# Editing a minibinder against NlpE

The target is the copper resistance protein NlpE from Capnocytophaga, or possibly one domain of it. The binder is a helical, 91-residue minibinder.

Target sequence: MKKILLASVALVLASCGDKAPYEGTYEGTFPCADCDGINVNLTIGKDTYTSEEVMNELTDEDNGKVSYDAQNKVLTLTSEKENGKIQQYQVKEDGSIVFLDEGKEITGTLASYYILKKK

Starting binder: NEEIRALFEELFEKFPEYRKKYREAMRILFSKAANASEKEAYKLAQQVISNFKEEIREEGKDSEDFRLLLLALSQQFRRKFRQFLKRRKAA

Co-folded model of the target and the binder:
């Protein structure tokens, strides 16, 4: 085995290893009508995501596929655990992501609670 | 989260029929899902939430506060349903 081949593979991986602008770990707290909130920790990779959500001290985990519409800067997360349930987020200029309810940004008094900030 | 709790209390006072409809939707879902496969249970949950939202929208409640109530109820409902399925599997 040649060390040159390992170096070539490393260069290819380095090229493919550039982070997309949306990659990172995000956190926030979604509103809850009968609890103190839904604490969200969302880690978005290039093609997959993982999440942890805490509600009433109970942790739920999820994972799935990531799709990114670069023109509109919209992330689509497709859950492997919830029968392909989709969540969408708008990527903002400051690096935060904003939850989209049926493709629409949330406005009004609670809008700030649907912003997930990048760690 | 007193601000969030106060908003929801105000919305349920304005729309008391939605608290009853929400409870009934949850009761129906959990009853039908008690013996369903996990895949069927998630399909039922999606159906129940969608029907609940559609029925309420058809009643002419086209305010942002109302949309926020539906969103919050839908999200917490989904998490409670996942917890129910976990307990069902553990039993």
């Amino acid at each position: 085995m040649k060390k040159i081949l390992l170096a070539s593979v490393a260069l290819v991986l380095a090229s493919c290893g550039d982070k997309a602008p949306y990659e990172g770990t995000y956190e926030g707290t979604f509103p809850c009508a009968d609890c103190d909130g839904i604490n969200v920790n969302l880690t978005i990779g290039k093609d997959t995501y993982t999440s942890e959500e805490v509600m009433n001290e109970l942790t739920d985990e999820d994972n799935g596929k990531v799709s990114y519409d670069a023109q509109n800067k919209v992330l689509t997360l497709t859950s492997e655990k919830e029968n392909g349930k989709i969540q969408q987020y708008q990527v903002k200029e400051d690096g935060s992501i904003v939850f989209l309810d049926e493709g629409k940004e949330i406005t009004g008094t609670l809008a700030s609670y649907y912003i997930l900030k990048k760690k | 989260n007193e601000e969030i709790r106060a908003l929801f209390e105000e919305l349920f006072e304005k729309f008391p029929e939605y608290r009853k409809k929400y409870r009934e939707a949850m009761r129906i879902l959990f009853s039908k899902a008690a013996n369903a496969s996990e895949k069927e249970a998630y399909k039922l949950a999606q159906q129940v939430i969608s029907n609940f939202k559609e029925e309420i929208r058809e009643e002419g409640k086209d305010s942002e506060d109302f949309r926020l109530l539906l969103l919050a109820l839908s999200q917490q409902f989904r998490r409670k349903f996942r917890q129910f399925l976990k307990r069902r599997k553990a039993a």

The target's site includes a loop from P31 to D36, strands bearing F30, I38, E53, M55 and F99, and a loop leading into a helix with L110, Y113 and Y114.

All structures and binding effects here are computed, not measured in a laboratory. Each mutant is compared with the working design, the best one so far. Edits always name binder residues.

## E64H and Q76M

Is there any binding benefit from E64H with Q76M?

Prediction: None; the pair is a large liability.

Both sit on helix 4. E64 hydrogen-bonds to target T107, while Q76 packs against target C32 and A33 and hydrogen-bonds to D34 and the A33 backbone. Methionine cannot replace those bonds, but the mutant cannot be placed reliably, and either edit could be responsible.

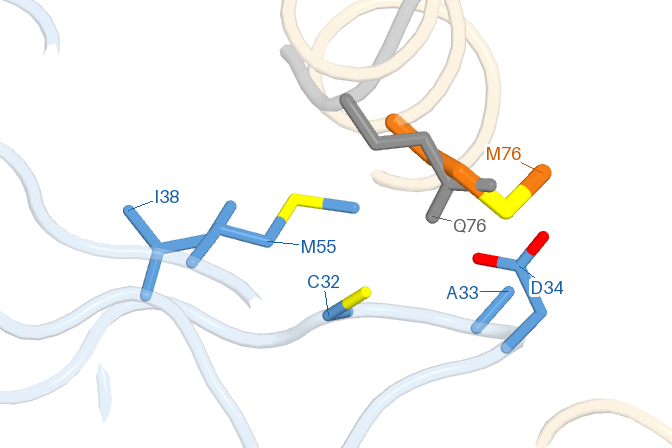
Q76M near target C32, A33 and D34, with the old side chain gray, the new one orange and target residues blue. In every panel, a dashed line is a polar contact in that particular model; the discussion ignores those that don't recur across predictions.

## L71K and Q76Y

Imagine the working design with only L71K and Q76Y added. How would its affinity compare?

Prediction: Much lower affinity.

On helix 4, L71 rests against target F99, D101, I106 and Y114. A charge in that mostly hydrophobic patch could be costly, as could a bulky ring replacing Q76. No dependable binding geometry emerges to separate these explanations.

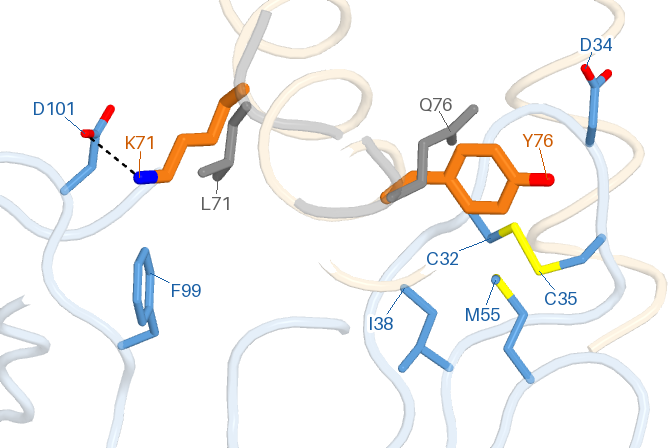
Q76Y and L71K with target C32, D34, F99 and D101.

## R57A and E64A

Does the R57A, E64A mutant bind more tightly or more loosely?

Prediction: Neither; it binds about as well.

Helix 3 loses the salt bridge from R57 to target E102, and A64 only grazes target T107 and G108. Both original interactions appear dispensable.

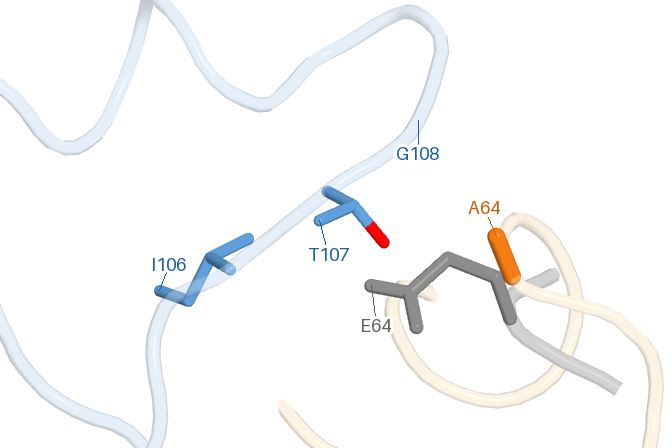
E64A beside target I106, T107 and G108.

## F8L and Q76R

Could F8L with Q76R boost binding?

Prediction: No, it likely reduces binding sharply.

F8 on helix 1 and Q76 both lie against target C32 and A33. Arginine might seem suited to target D34, yet the mutant's placement is uncertain. Q76 is the shared suspect in the large losses so far, though never edited alone.

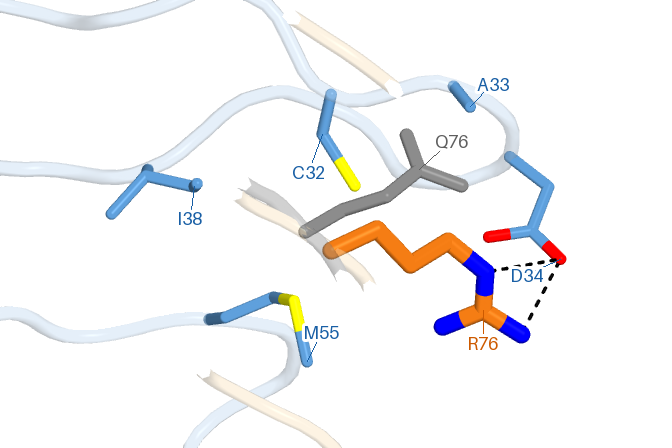
Q76R near target C32, A33 and D34.

## R57Y and K80R

With R57Y and K80R, would the complex be more or less stable?

Prediction: About equally stable.

Y57 gives up the bridge to target E102 and finds no lasting partner. On helix 4, R80 preserves lysine's charge and its bridge to target D34, adding contact with M55.

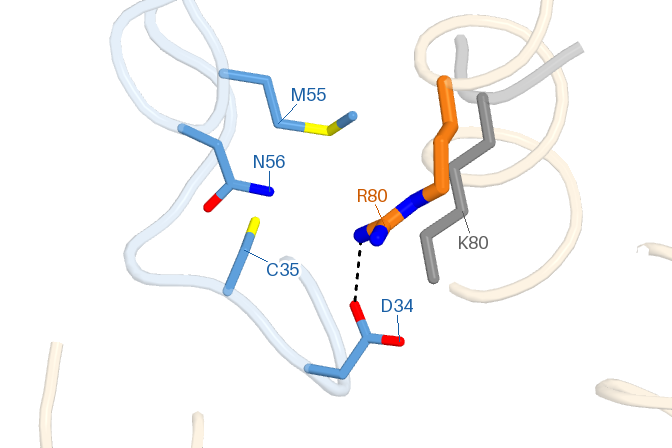
K80R with target D34 and M55.

## I4P

Does I4P offer any binding benefit?

Prediction: Yes, a large one.

Near the start of helix 1, isoleucine touches target P31 and Y113. Proline keeps both and also reaches L110. Its compact ring may fit this hydrophobic spot better, and proline is usually well tolerated in a helix's first turn. I4P joins the working design.

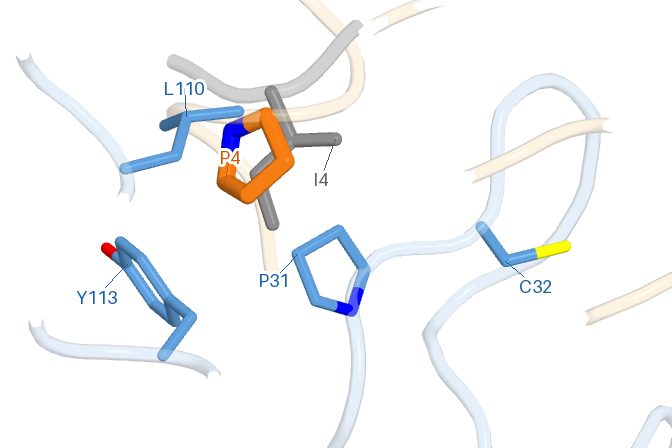
I4P among target P31, L110 and Y113.

## R5L

Suppose only R5L is added. How would affinity compare?

Prediction: Roughly unchanged.

R5 on helix 1 touches target C35 and forms a salt bridge with D36. Leucine loses the bridge but packs against D34 and C35, so the charge seems optional.

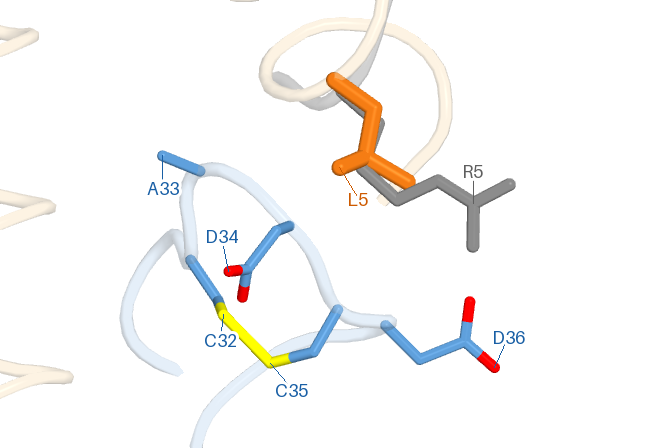
R5L beside target D34, C35 and D36.

## Q76Y and R82P

Would Q76Y with R82P tighten or loosen binding?

Prediction: It binds far more loosely.

Besides losing Q76, this mutant removes R82's salt bridges to target E53, D60 and E82. Proline this deep in helix 4 may also distort the backbone. With no trustworthy pose, both causes remain plausible.

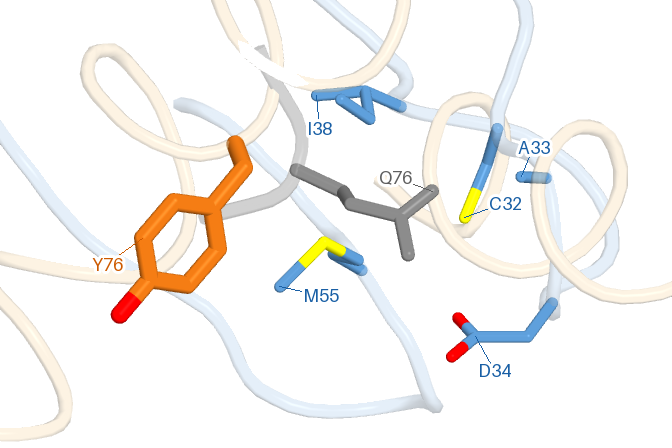
Q76Y, laid onto the earlier design's pose, near target C32, A33 and D34.

## K61G and L68E

Could K61G with L68E raise affinity?

Prediction: No, binding likely stays level.

Binder loop position 61 has no persistent target contact either way. On helix 4, L68 touches target L110; glutamate keeps that, adds I106 and G108, and hydrogen-bonds to the T109 and L110 backbone. Removing water from around its charge may offset those gains.

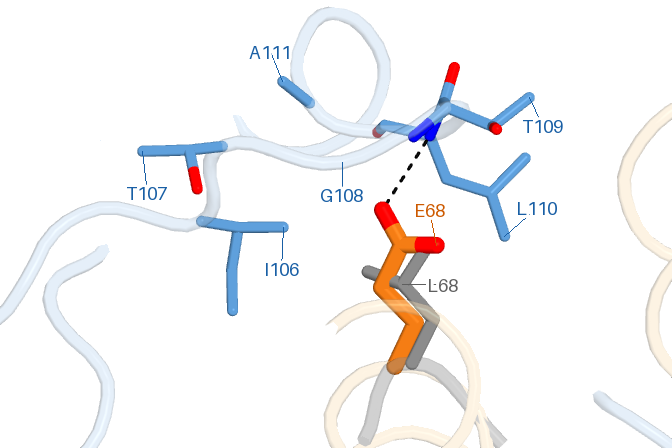
L68E against target I106, G108, T109 and L110.

## L68Q and Q75Y

Would L68Q with Q75Y make the complex more or less stable?

Prediction: More stable.

Q68 keeps leucine's contact with target L110, adds G108 and hydrogen-bonds to the L110 backbone without carrying a charge. Further along helix 4, Q75 touches target F99, whereas tyrosine also covers F30 and I38 and hydrogen-bonds to E53. A ring with a polar tip suits that mixed surface, though either edit could supply the gain. Both are kept.

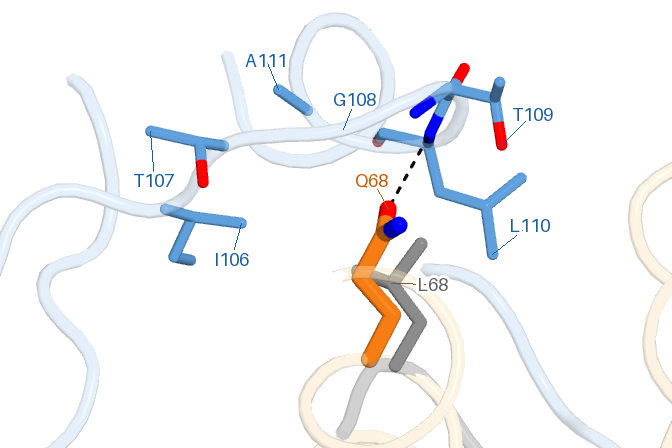
L68Q next to target G108, T109 and L110.

## F8L and F12K

Is there any binding benefit from F8L with F12K?

Prediction: Yes, a clear benefit.

On helix 1, L8 retains phenylalanine's contacts with target P31, C32, A33 and L110. F12 simply rests on target A33, while lysine hydrogen-bonds to its backbone and forms a salt bridge with D34. Those bonds may explain the gain, but the edits are not tested separately. Both carry forward, which further implicates Q76R in the earlier loss with F8L.

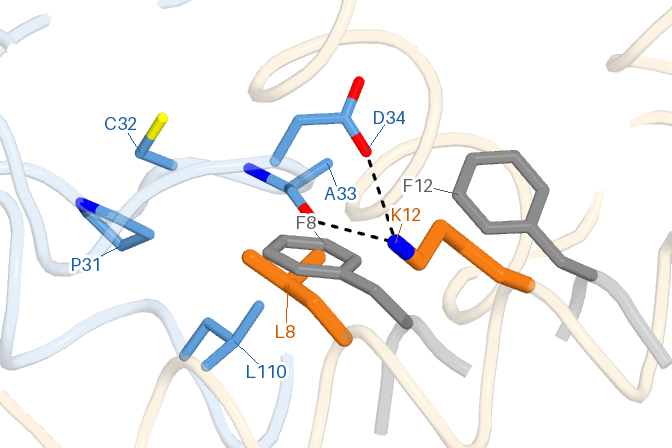
F8L and F12K with target P31, C32, A33, D34 and L110.

## Q46E and Q83N

Picture the working design with Q46E and Q83N. How would affinity compare?

Prediction: Comparable affinity.

On helix 3, E46 turns a glancing contact with target K85 into a salt bridge. On helix 4, the shorter N83 still touches target L58 but loses glutamine's hydrogen bond to the M55 backbone. The effects may cancel, or both may be small.

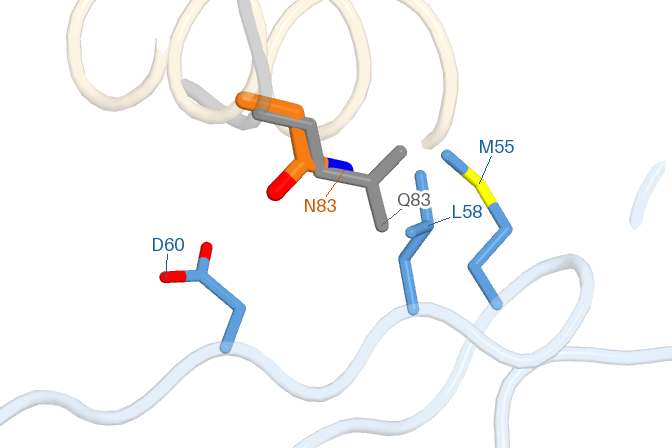
Q83N near target M55 and L58.

## Q68E and Y75F

Does the Q68E, Y75F mutant bind more tightly or more loosely?

Prediction: More loosely.

E68 preserves glutamine's packing and its bonds to the backbone of target T109 and L110, but adds a charge. F75 keeps target F30 and F99 and gains Y114, while losing I38 and the hydrogen bond to E53. The contacts point toward the missing hydroxyl, without clearing E68.

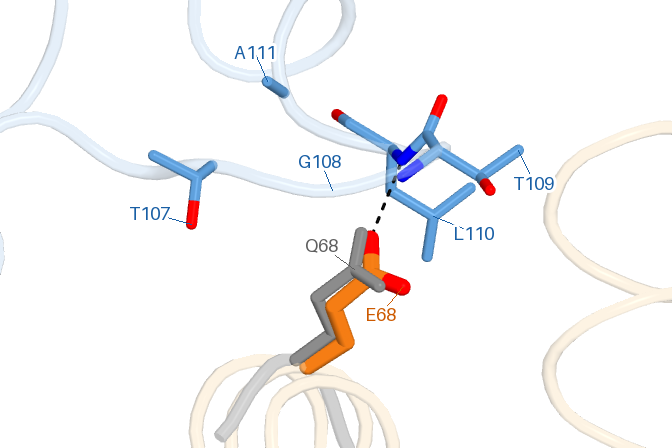
Q68E beside target G108, T109 and L110.

## R79K

Could R79K boost binding?

Prediction: No, binding likely holds steady.

On helix 4, both side chains pack against target E53 and M55 and form a salt bridge with E53. Lysine exchanges the bridge to target E82 for one to D60, so this acidic patch seems to accept either positive residue.

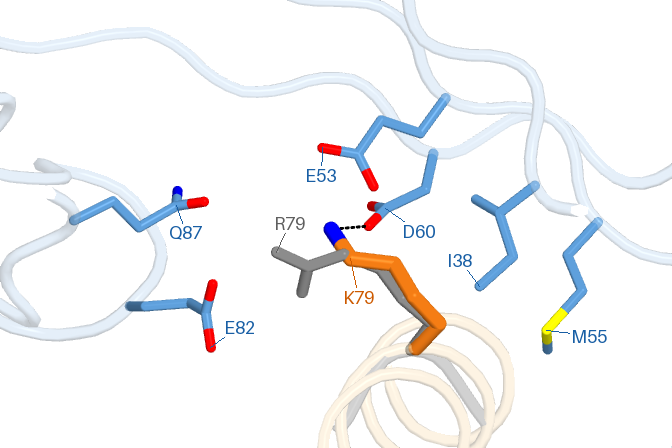
R79K among target E53, M55, D60 and E82.

## R5L on the updated design

If R5L went in now, would the complex be more or less stable?

Prediction: About equally stable.

The bridge to target D36 disappears, and this time leucine only skims the loop from C32 to D36. Position 5 appears to contribute little.

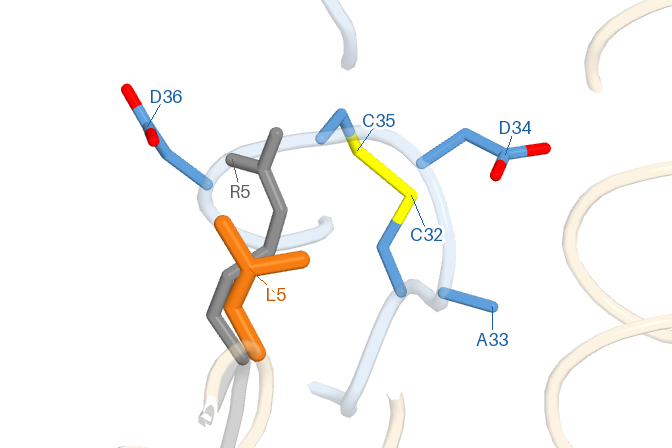
R5L along target C32 to D36.

## R5L and Y75F

Does R5L with Y75F bring any binding benefit?

Prediction: None; it is a liability.

L5 again just brushes the target loop, and F75 again loses target I38 and E53. Because R5L alone is neutral on this same design, the loss points to Y75F. Tyrosine's hydroxyl probably anchors the ring by bonding to target E53.

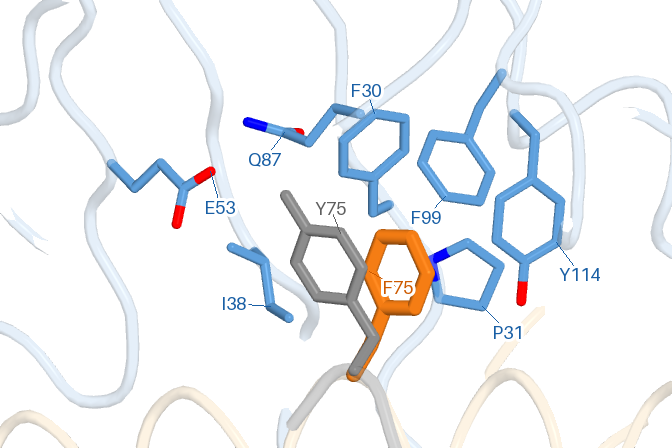
Y75F with target F30, I38, E53, F99 and Y114.

## R5A and K80L

Imagine adding only R5A and K80L. How would affinity compare?

Prediction: About the same affinity.

A5 gives up arginine's contacts with target C35 and D36. K80 by now only packs against target M55, which leucine also does. Neither charge seems necessary here.

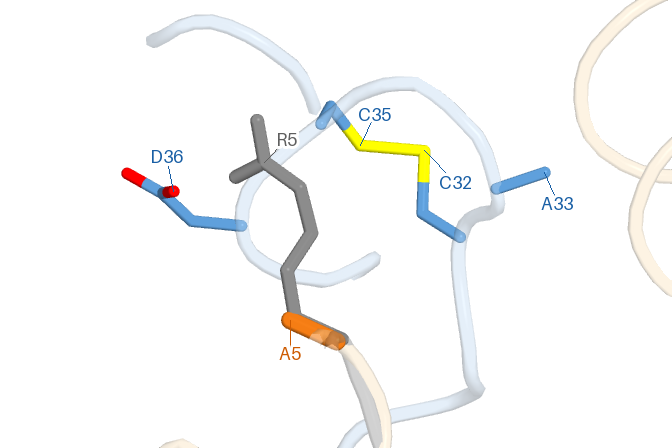
R5A near target C35 and D36.

## K39E and L71H

Would K39E with L71H tighten or loosen binding?

Prediction: It binds more loosely.

On helix 3, E39 settles against target N83, which lysine hardly reaches. H71 keeps leucine's contacts with target D101, I106 and Y114 and adds F99. The contacts do not explain the loss. A polar ring may suit this greasy patch poorly, consistent with the L71K mutant, but neither edit at 71 is isolated.

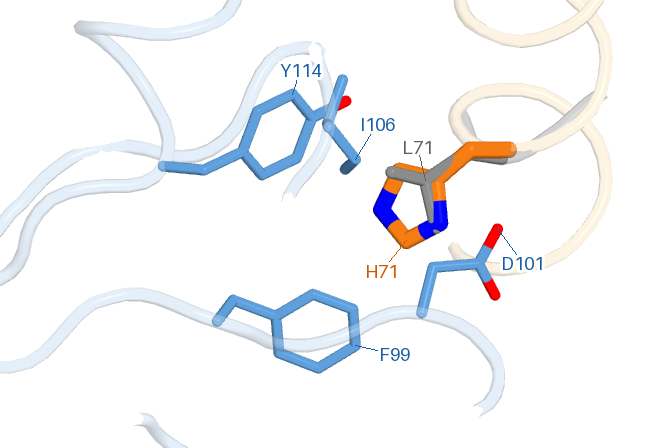
L71H among target F99, D101, I106 and Y114.

## The final design

The best design combines I4P, F8L, F12K, L68Q and Q75Y. It is predicted to bind far better than the start, with a confidently modelled interface.

Final binder: NEEPRALLEELKEKFPEYRKKYREAMRILFSKAANASEKEAYKLAQQVISNFKEEIREEGKDSEDFRQLLLALSYQFRRKFRQFLKRRKAA

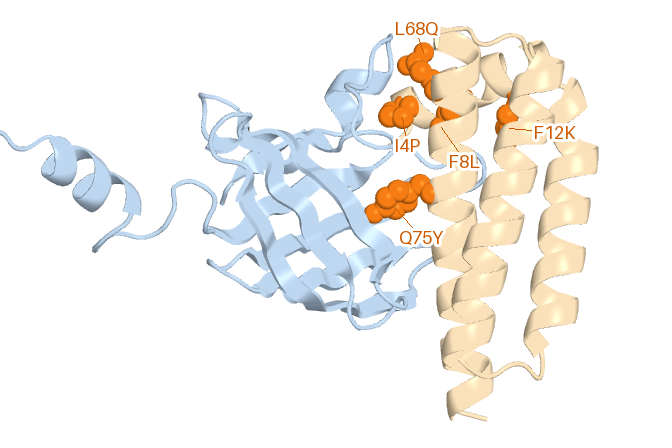
The final complex, with the target pale blue, the binder pale orange and side chains that differ from the start as orange spheres.

## What this target wants

On binder helix 1, the predictions favor proline at 4 against target P31 and Y113. They also favor a hydrophobic leucine at 8 paired with lysine at 12, which reaches target A33 and D34.

On helix 4, they favor tyrosine at 75, with its ring on target F30, I38 and F99 and its hydroxyl on E53. Alongside it, glutamine at 68 bonds to the target backbone at T109 and L110. Glutamine at 76 and leucine at 71 look worth preserving, although that evidence comes only from paired edits. Positive side chains at 79 and 82 match the target's acidic patch, with lysine or arginine serving at 79.

Binder positions 5, 57 and 80 appear forgiving, and extra salt bridges do not guarantee a predicted gain. The predictions argue against removing the Y75 hydroxyl and, less directly, against replacing Q76, making position 71 polar or putting proline deep in helix 4.